An antibody Fv against a stress-response A/B barrel protein

An arginine stands out from a helix on the target, a stress-response A/B barrel domain-containing protein from Schizophyllaceae, and the antibody's light chain gathers around it. The structures and the direction of each binding change are computed, and no measurement confirms them.

Target: MPVAHIITFKLKEDVDLPAARKLFERVYEFKEICKKPDGTTYVKAIRGGKQVTEGLLGQLAKGWEYAFLFAFEFTTDLEYFLLKDPEHQKFAADFRPLLADAIALTFEDRAFE

Starting Fv: VH: QVQLLESGGKLVKPGGSLRLSCAASGFTISSYSMIWIRQAPGKGLEWISYIGGRRGTTIYADSLMGRFTISRDNAKNSLYLQMNSLRTEDTAVYYCARVDFIYNSDGTASNHLDHWGQGTLVTVSS VL: DIVMTQSPLSLPVTPGEPASISCRSSQSSLALLFPPEIEWYLQKPGQSPQLLIYLVSNRASGVPDRFSGSGSGTDFTLKISRVEAEDAGVYYCMQIDGYRRTFGGGTKVEIK

Backbone model:
Amino acid sequence: MPVAHIITFKLKEDVDLPAARKLFERVYEFKEICKKPDGTTYVKAIRGGKQVTEGLLGQLAKGWEYAFLFAFEFTTDLEYFLLKDPEHQKFAADFRPLLADAIALTFEDRAFE
Amino acid sequence: QVQLLESGGKLVKPGGSLRLSCAASGFTISSYSMIWIRQAPGKGLEWISYIGGRRGTTIYADSLMGRFTISRDNAKNSLYLQMNSLRTEDTAVYYCARVDFIYNSDGTASNHLDHWGQGTLVTVSS
Amino acid sequence: DIVMTQSPLSLPVTPGEPASISCRSSQSSLALLFPPEIEWYLQKPGQSPQLLIYLVSNRASGVPDRFSGSGSGTDFTLKISRVEAEDAGVYYCMQIDGYRRTFGGGTKVEIK
């Protein structure tokens, strides 16, 4: 069943933004480098960026600074991504020291119950 | 050379107030995140507050229940801890420490406490 | 807030023998998505604490290679392969959770 995974986060105050941008660029590589054991790719879409800070859109963000959206065809692919994929695991380890806070949301399209 | 020197610790009665100072030398205090940590006599270390370098974000341990305020004076290159409504359990040596955010040669980052002061003793007793 | 549970509370060791100290973290929301930031500190008698290990397993500058850190999930270990007299003191694990920090209760290493 198709799932979306959204992560929003804030960076620690001491983080060098050029270094953080370098890590953000690695996220977009996941479509090509994240593979299941049989060699197939499974990350279907990635979109992300810095929270728009101007006007109403910035006020609604409640201080969250960045967001990434990931799409997967199956929930089991998202679980593999988060728990087993070595490329994601390395990225998560590299990113953790930069991270002040994060929230993750996961849903299936049109699932309201 | 980086140095941190706490001062202001003394004997105070329960319910009283006290301000601790931490004088920094060898670096610009506003360029670094700073923390206060305390250690009750014969007990372990307890983190109590944080102030961010870039944005000045302040965070406190929940156990303080809003009684303490961290601040800094950039002109004096000093960190402060204002302590109000003091209790006997606040008796401790108070340390200030600098957070050093480092990008390591292997591409990892760390944000460890690279310099600590010698501490200042606060005693809360009737 | 996270809780760090450290054991043993006291560890008498004969010089030259190994020592092992354990630390368990309660799980924070960040630890569900990212590996935890774990550090180890040594406080020698009459001194301020000093960093031994950062990011679970990396030795800080100048720390002898007899010290090693390991662990994953909620369970972390500091090992000293051969304890020396200068290693006496109280060892603390600490977890960084964004801005917050939580120390374990400490392990007093005593040289017999």

HC and LC mark heavy- and light-chain residues, numbered sequentially along each chain, and unmarked residues are the target's. That arginine is R96, while the heavy chain grips an acidic loop at E13 and D14. Each candidate is compared with the parent, the best design so far.

We begin with HC S33→D and LC L30→Q. The CDR-H1 serine hydrogen-bonds to D14, and the CDR-L1 leucine rests on R96, L99 and A102. The candidate is inferior by the score. The glutamine finds the A102 backbone, but the aspartate sits near E13 and D14, where like charges probably repel.

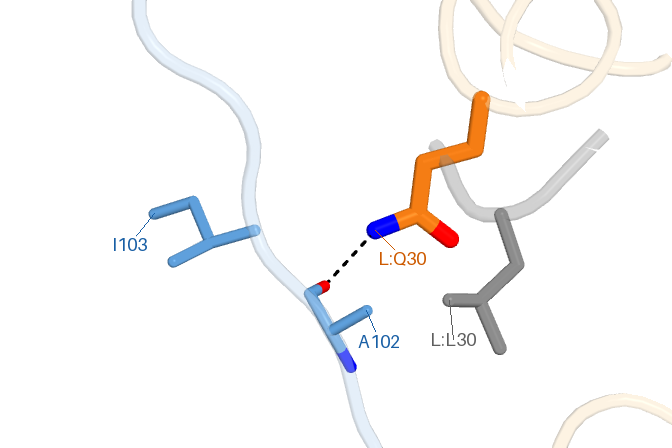
LC L30→Q near A102 and I103, with the old binder laid onto the new pose, the old side chain gray, the new one orange and target residues blue. Dashes in these pictures mark polar contacts in a single prediction; only those that persist from model to model count as bonds in the text.

Next come LC F34→I and LC Y99→T. The CDR-L1 phenylalanine nestles among I7, A92, F95, R96 and L99, and the CDR-L3 tyrosine leans on A100. By the model, this pair is far less likely to bind. No reliable pose emerges, though a smaller, branched side chain may underfill the phenylalanine's pocket.

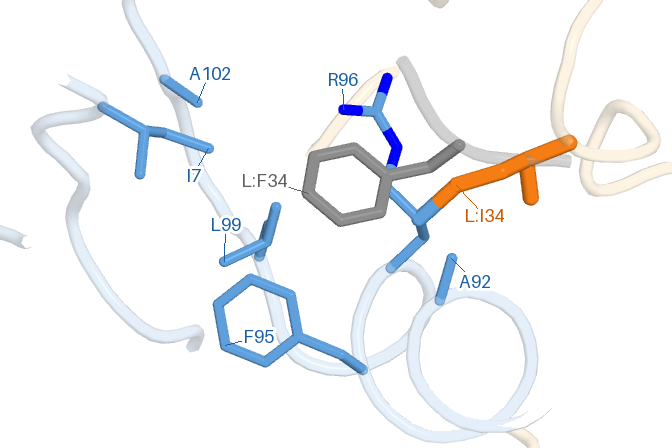
LC F34→I among I7, A92, F95, R96 and L99.

HC R54→H changes a CDR-H2 residue that packs and hydrogen-bonds with E13, while LC I96→Y replaces one that grazes K12 and R96. The result is far inferior by the score. The model cannot place this Fv with confidence, so the cause stays open.

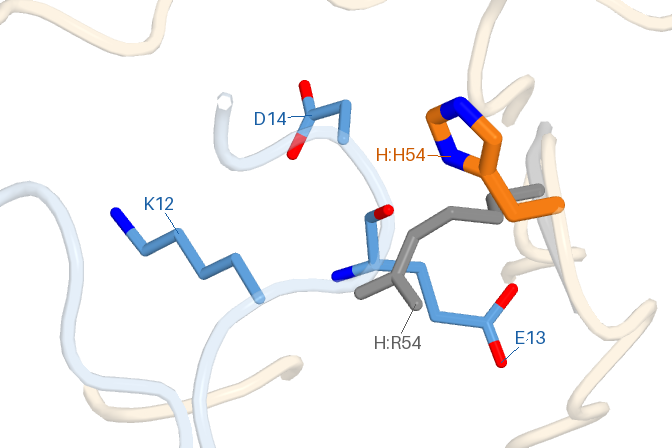
HC R54→H beside K12, E13 and D14.

HC S31→N alters a residue with no lasting contact, and HC F101→Y alters a CDR-H3 ring lying across D14, V15, P97 and L98. The model finds the candidate less likely to bind. The asparagine only brushes D14. The tyrosine trades P97 and L98 for K12, and HC N111 loses its hydrogen bond to that lysine. Perhaps the hydroxyl draws the ring off its nonpolar patch.

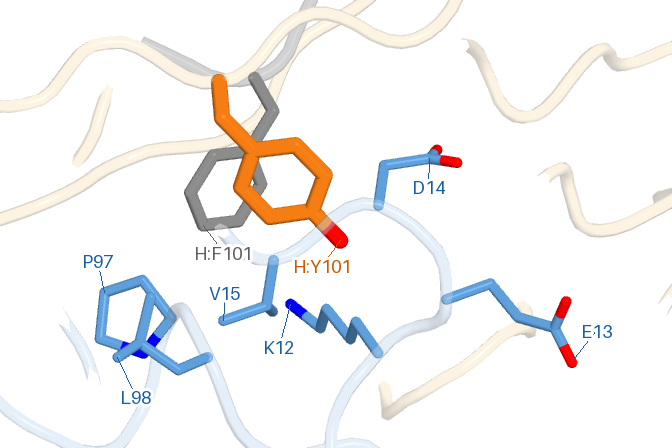
HC F101→Y with K12, D14, V15, P97 and L98.

The same HC F101→Y is then paired with HC N111→D, at the asparagine that bonds to K12. By the score, this is far inferior. The aspartate makes a salt bridge with K12, yet the tyrosine again leaves P97 and L98. That shared loss is suggestive, although the tyrosine is never tested alone.

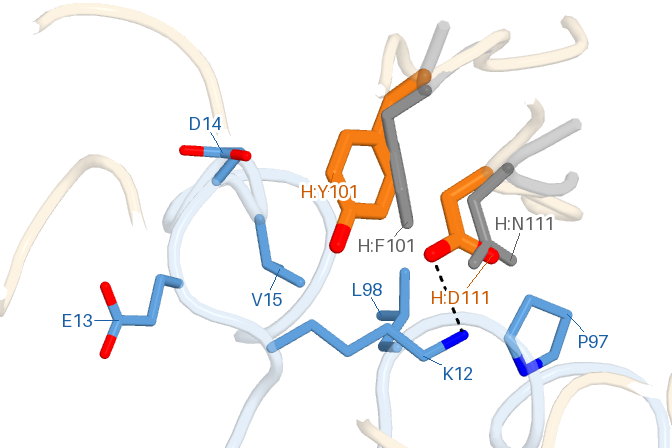
HC F101→Y and HC N111→D around K12, D14, V15 and P97.

HC G53→D changes a glycine whose backbone bonds to E13, and HC A109→W enlarges an alanine resting on P97. Binding is much less likely, by the model, and there is no dependable pose. An acid beside E13 could be repelled, or the indole could fit poorly.

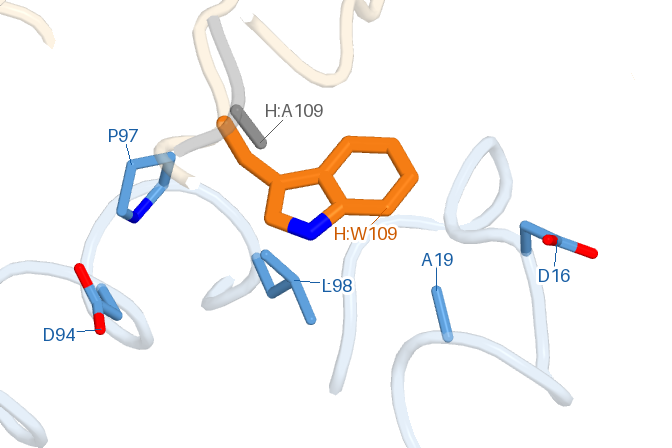
HC A109→W near A19, P97 and L98.

HC R55→L removes salt bridges to E13 and E65, while LC A31→D puts an acid at a CDR-L1 position with no steady partner. This candidate is superior by the score and becomes the parent. The leucine keeps the backbone bond and packing with E13. The aspartate pairs with R96, which also gains backbone hydrogen bonds from LC F34 and LC P35. Better engagement of that arginine plausibly outweighs the lost bridges.

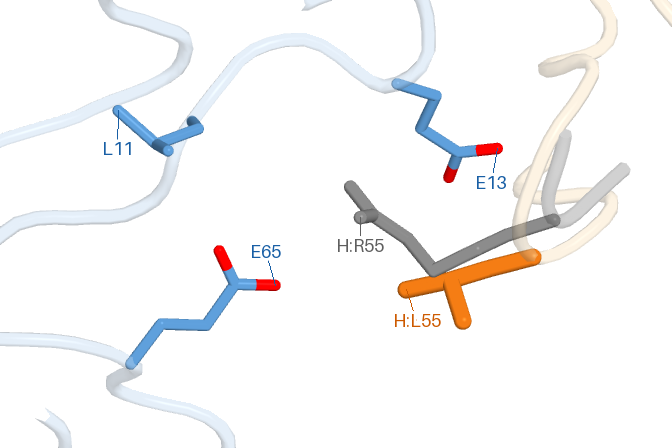
HC R55→L with L11, E13 and E65.

LC S28→A changes a serine that just reaches R96, and LC E37→Y replaces a glutamate that bridges to K12 and lies against R96 and P97. The model rates the pair far less likely to bind. The pose is uncertain, but swapping an acid for a bulky ring between two basic residues is a reasonable suspect.

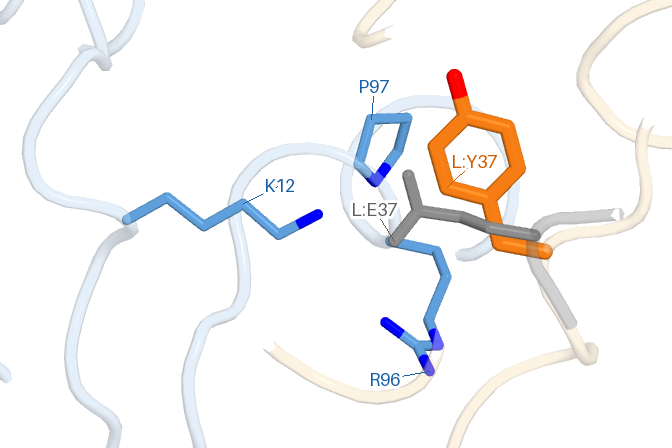
LC E37→Y beside K12, R96 and P97.

In CDR-L2, LC L55→Y replaces a leucine that scarcely meets P97, and it comes with LC Y99→E, at the tyrosine on A100. The candidate is more likely to bind, by the model, and both mutations carry forward. The new tyrosine packs on A93 and P97 and hydrogen-bonds to the A93 backbone, so its extra reach may help. The glutamate stays on A100, while the backbones of LC I96 and LC G98 gain bonds to R96 and K12, respectively.

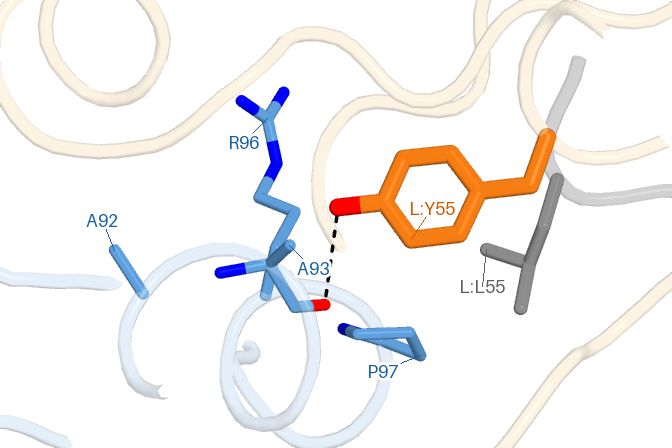
LC L55→Y against A92, A93, R96 and P97.

HC Y103→Q replaces a ring that packs on D16 and A19 and bonds to the D16 backbone. Its partner, HC A109→R, changes an alanine now only skimming P97 and L98. The score is about level, so the parent stays. The glutamine holds no steady contact while the arginine packs on P97 and L98, so loss and gain may cancel.

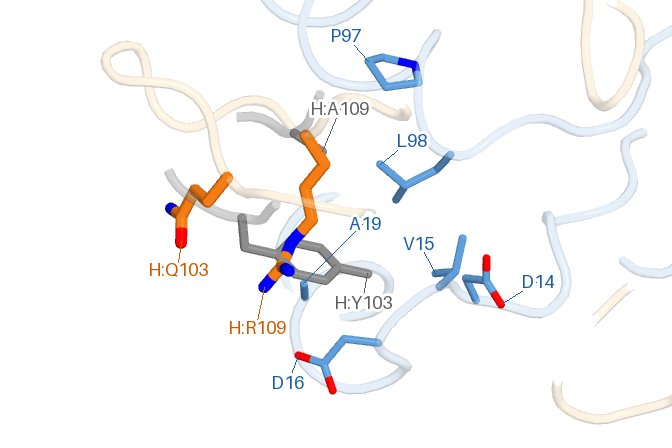
HC Y103→Q and HC A109→R near D16, A19, P97 and L98.

HC Y103→D changes that same ring, and LC D31→N neutralizes the acid paired with R96. By the model, binding is about as likely as before, and neither is kept. The aspartate leaves the target, but the asparagine still hydrogen-bonds to R96 and HC R54 gains a bridge to E65. A neutral acceptor may be enough at LC position 31.

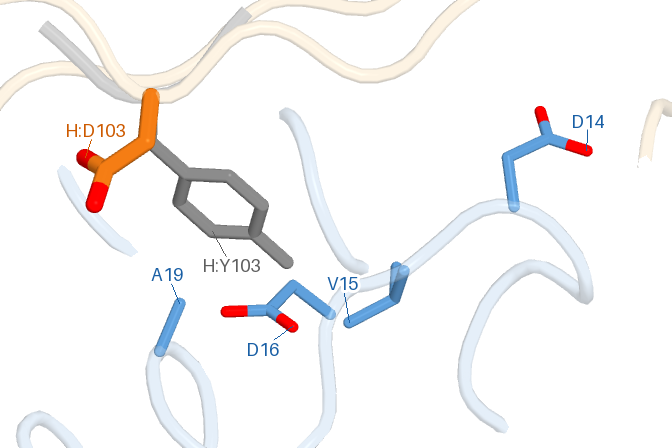
HC Y103→D beside D14, V15, D16 and A19.

HC A109→L enlarges the alanine near P97 and L98, and LC F34→L replaces the pocket phenylalanine. The candidate is far inferior by the score. The HC leucine reaches A19 and L98. The LC leucine touches R96, L99 and D101 but misses I7, A92 and F95, and several HC hydrogen bonds to the acidic loop disappear. As with isoleucine, the pocket seems to miss its ring.

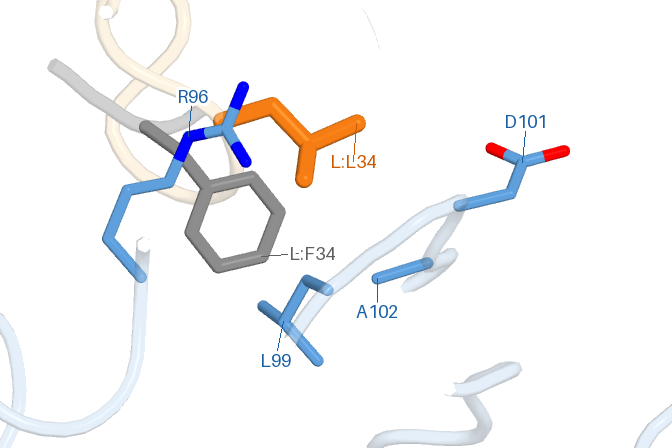
LC F34→L near R96, L99, D101 and A102, with the old binder laid onto the new pose.

LC P35→S changes a proline that sits on A92 and A93, and LC I96→N changes the CDR-L3 isoleucine. Both old residues bond to R96 through their backbones. The model makes binding far less likely and offers no trustworthy pose. Losing the proline could loosen CDR-L1, though either mutation may be responsible.

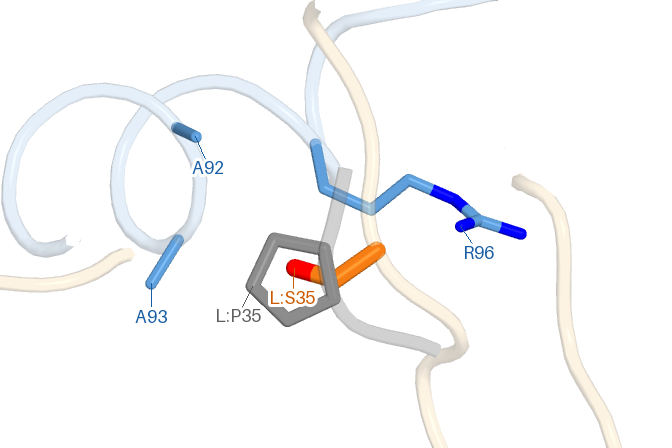
LC P35→S with A92, A93 and R96, the variant laid onto the earlier design's pose.

LC L33→R, at a leucine touching A104, is combined with LC P35→K, at the proline on A92 and A93. By the score, the pair is far inferior, again without a settled pose. Two positive charges near R96 may be unwelcome, and the proline's rigidity is lost once more.

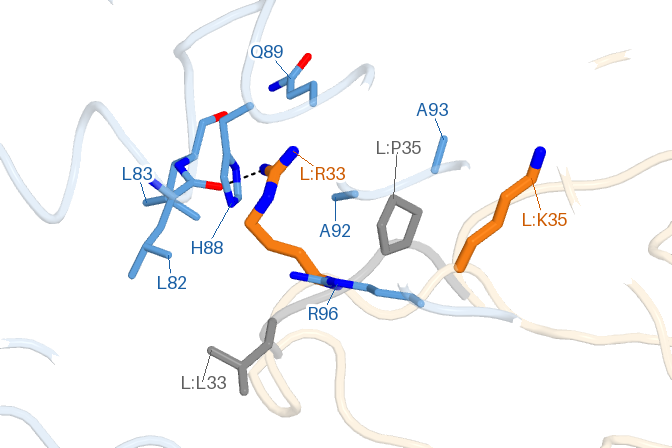
LC L33→R and LC P35→K near L82, A92, A93 and R96.

HC G53→S and HC L55→R change two residues whose backbones bond to E13, with the leucine also packing on it. The candidate is superior by the score and takes over as parent. The serine preserves its backbone bond, and the restored arginine regains salt bridges to E13 and E65. Those charge pairs probably contribute, though the serine's share is unknown.

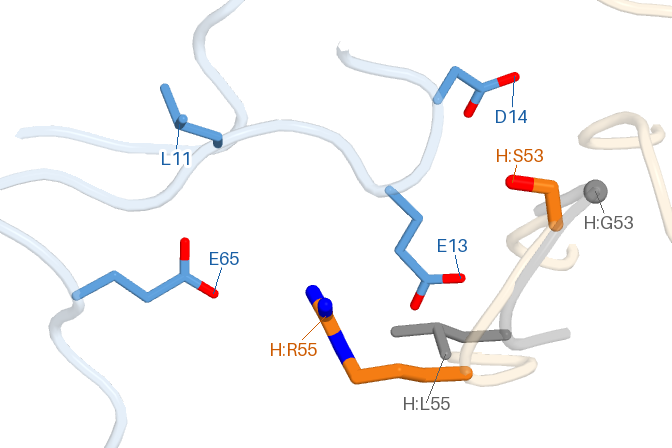
HC L55→R and HC G53→S around L11, E13, D14 and E65.

HC R55→L removes those bridges again, alongside HC Y103→W, at a tyrosine now lying on A19 and L98. The model sees little difference, and the parent stands. The leucine still packs on E13, while the tryptophan extends to A20 and L23, perhaps offsetting the lost charge pairs.

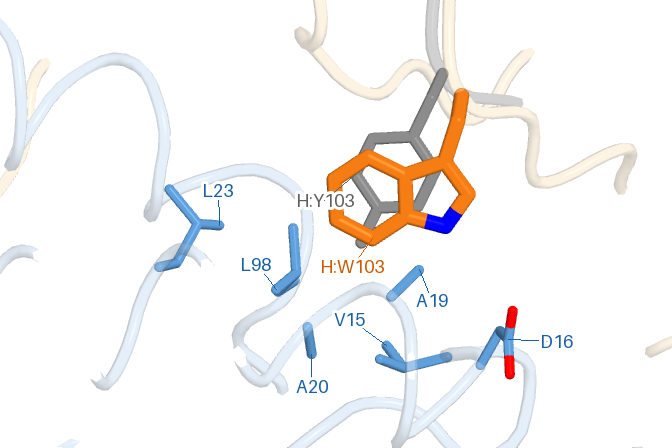
HC Y103→W against A19, A20, L23 and L98.

The best design carries HC G53→S, LC A31→D, LC L55→Y and LC Y99→E. By the model it is far more likely to bind than the start, and its predicted interface is confident.

Final Fv: VH: QVQLLESGGKLVKPGGSLRLSCAASGFTISSYSMIWIRQAPGKGLEWISYIGSRRGTTIYADSLMGRFTISRDNAKNSLYLQMNSLRTEDTAVYYCARVDFIYNSDGTASNHLDHWGQGTLVTVSS VL: DIVMTQSPLSLPVTPGEPASISCRSSQSSLDLLFPPEIEWYLQKPGQSPQLLIYYVSNRASGVPDRFSGSGSGTDFTLKISRVEAEDAGVYYCMQIDGERRTFGGGTKVEIK

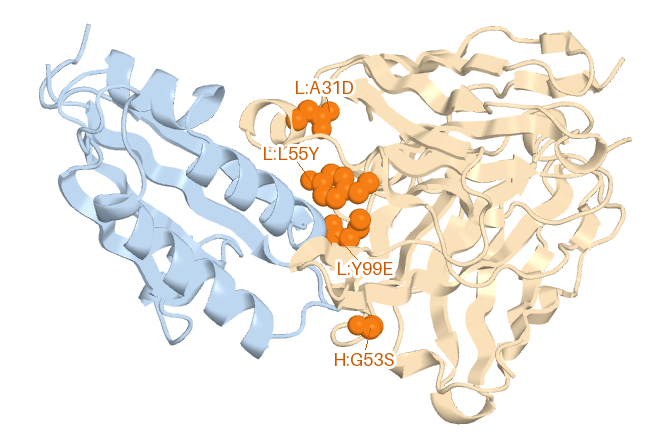
The final complex, target pale blue and binder pale orange, with side chains that differ from the start as orange spheres.

Since mutations come in pairs, single-position preferences are inferences. The predictions favor surrounding R96 with acceptors: an acid or amide at LC 31, the acid of LC D97, and the backbones of LC F34, LC P35 and LC I96. They favor phenylalanine at LC 34 for the pocket by I7 and F95, proline at LC 35, tyrosine at LC 55 over A93 and P97, and keeping LC E37.

On the other side, they favor CDR-H2 backbone bonds around E13, a small neutral residue at HC 53, arginine at HC 54 and probably HC 55, serine at HC 33 facing D14, and phenylalanine at HC 101. HC 103 appears tolerant. They weigh against acids at HC 33 or HC 53, added positive charge in CDR-L1, and smaller aliphatic replacements for the pocket phenylalanine.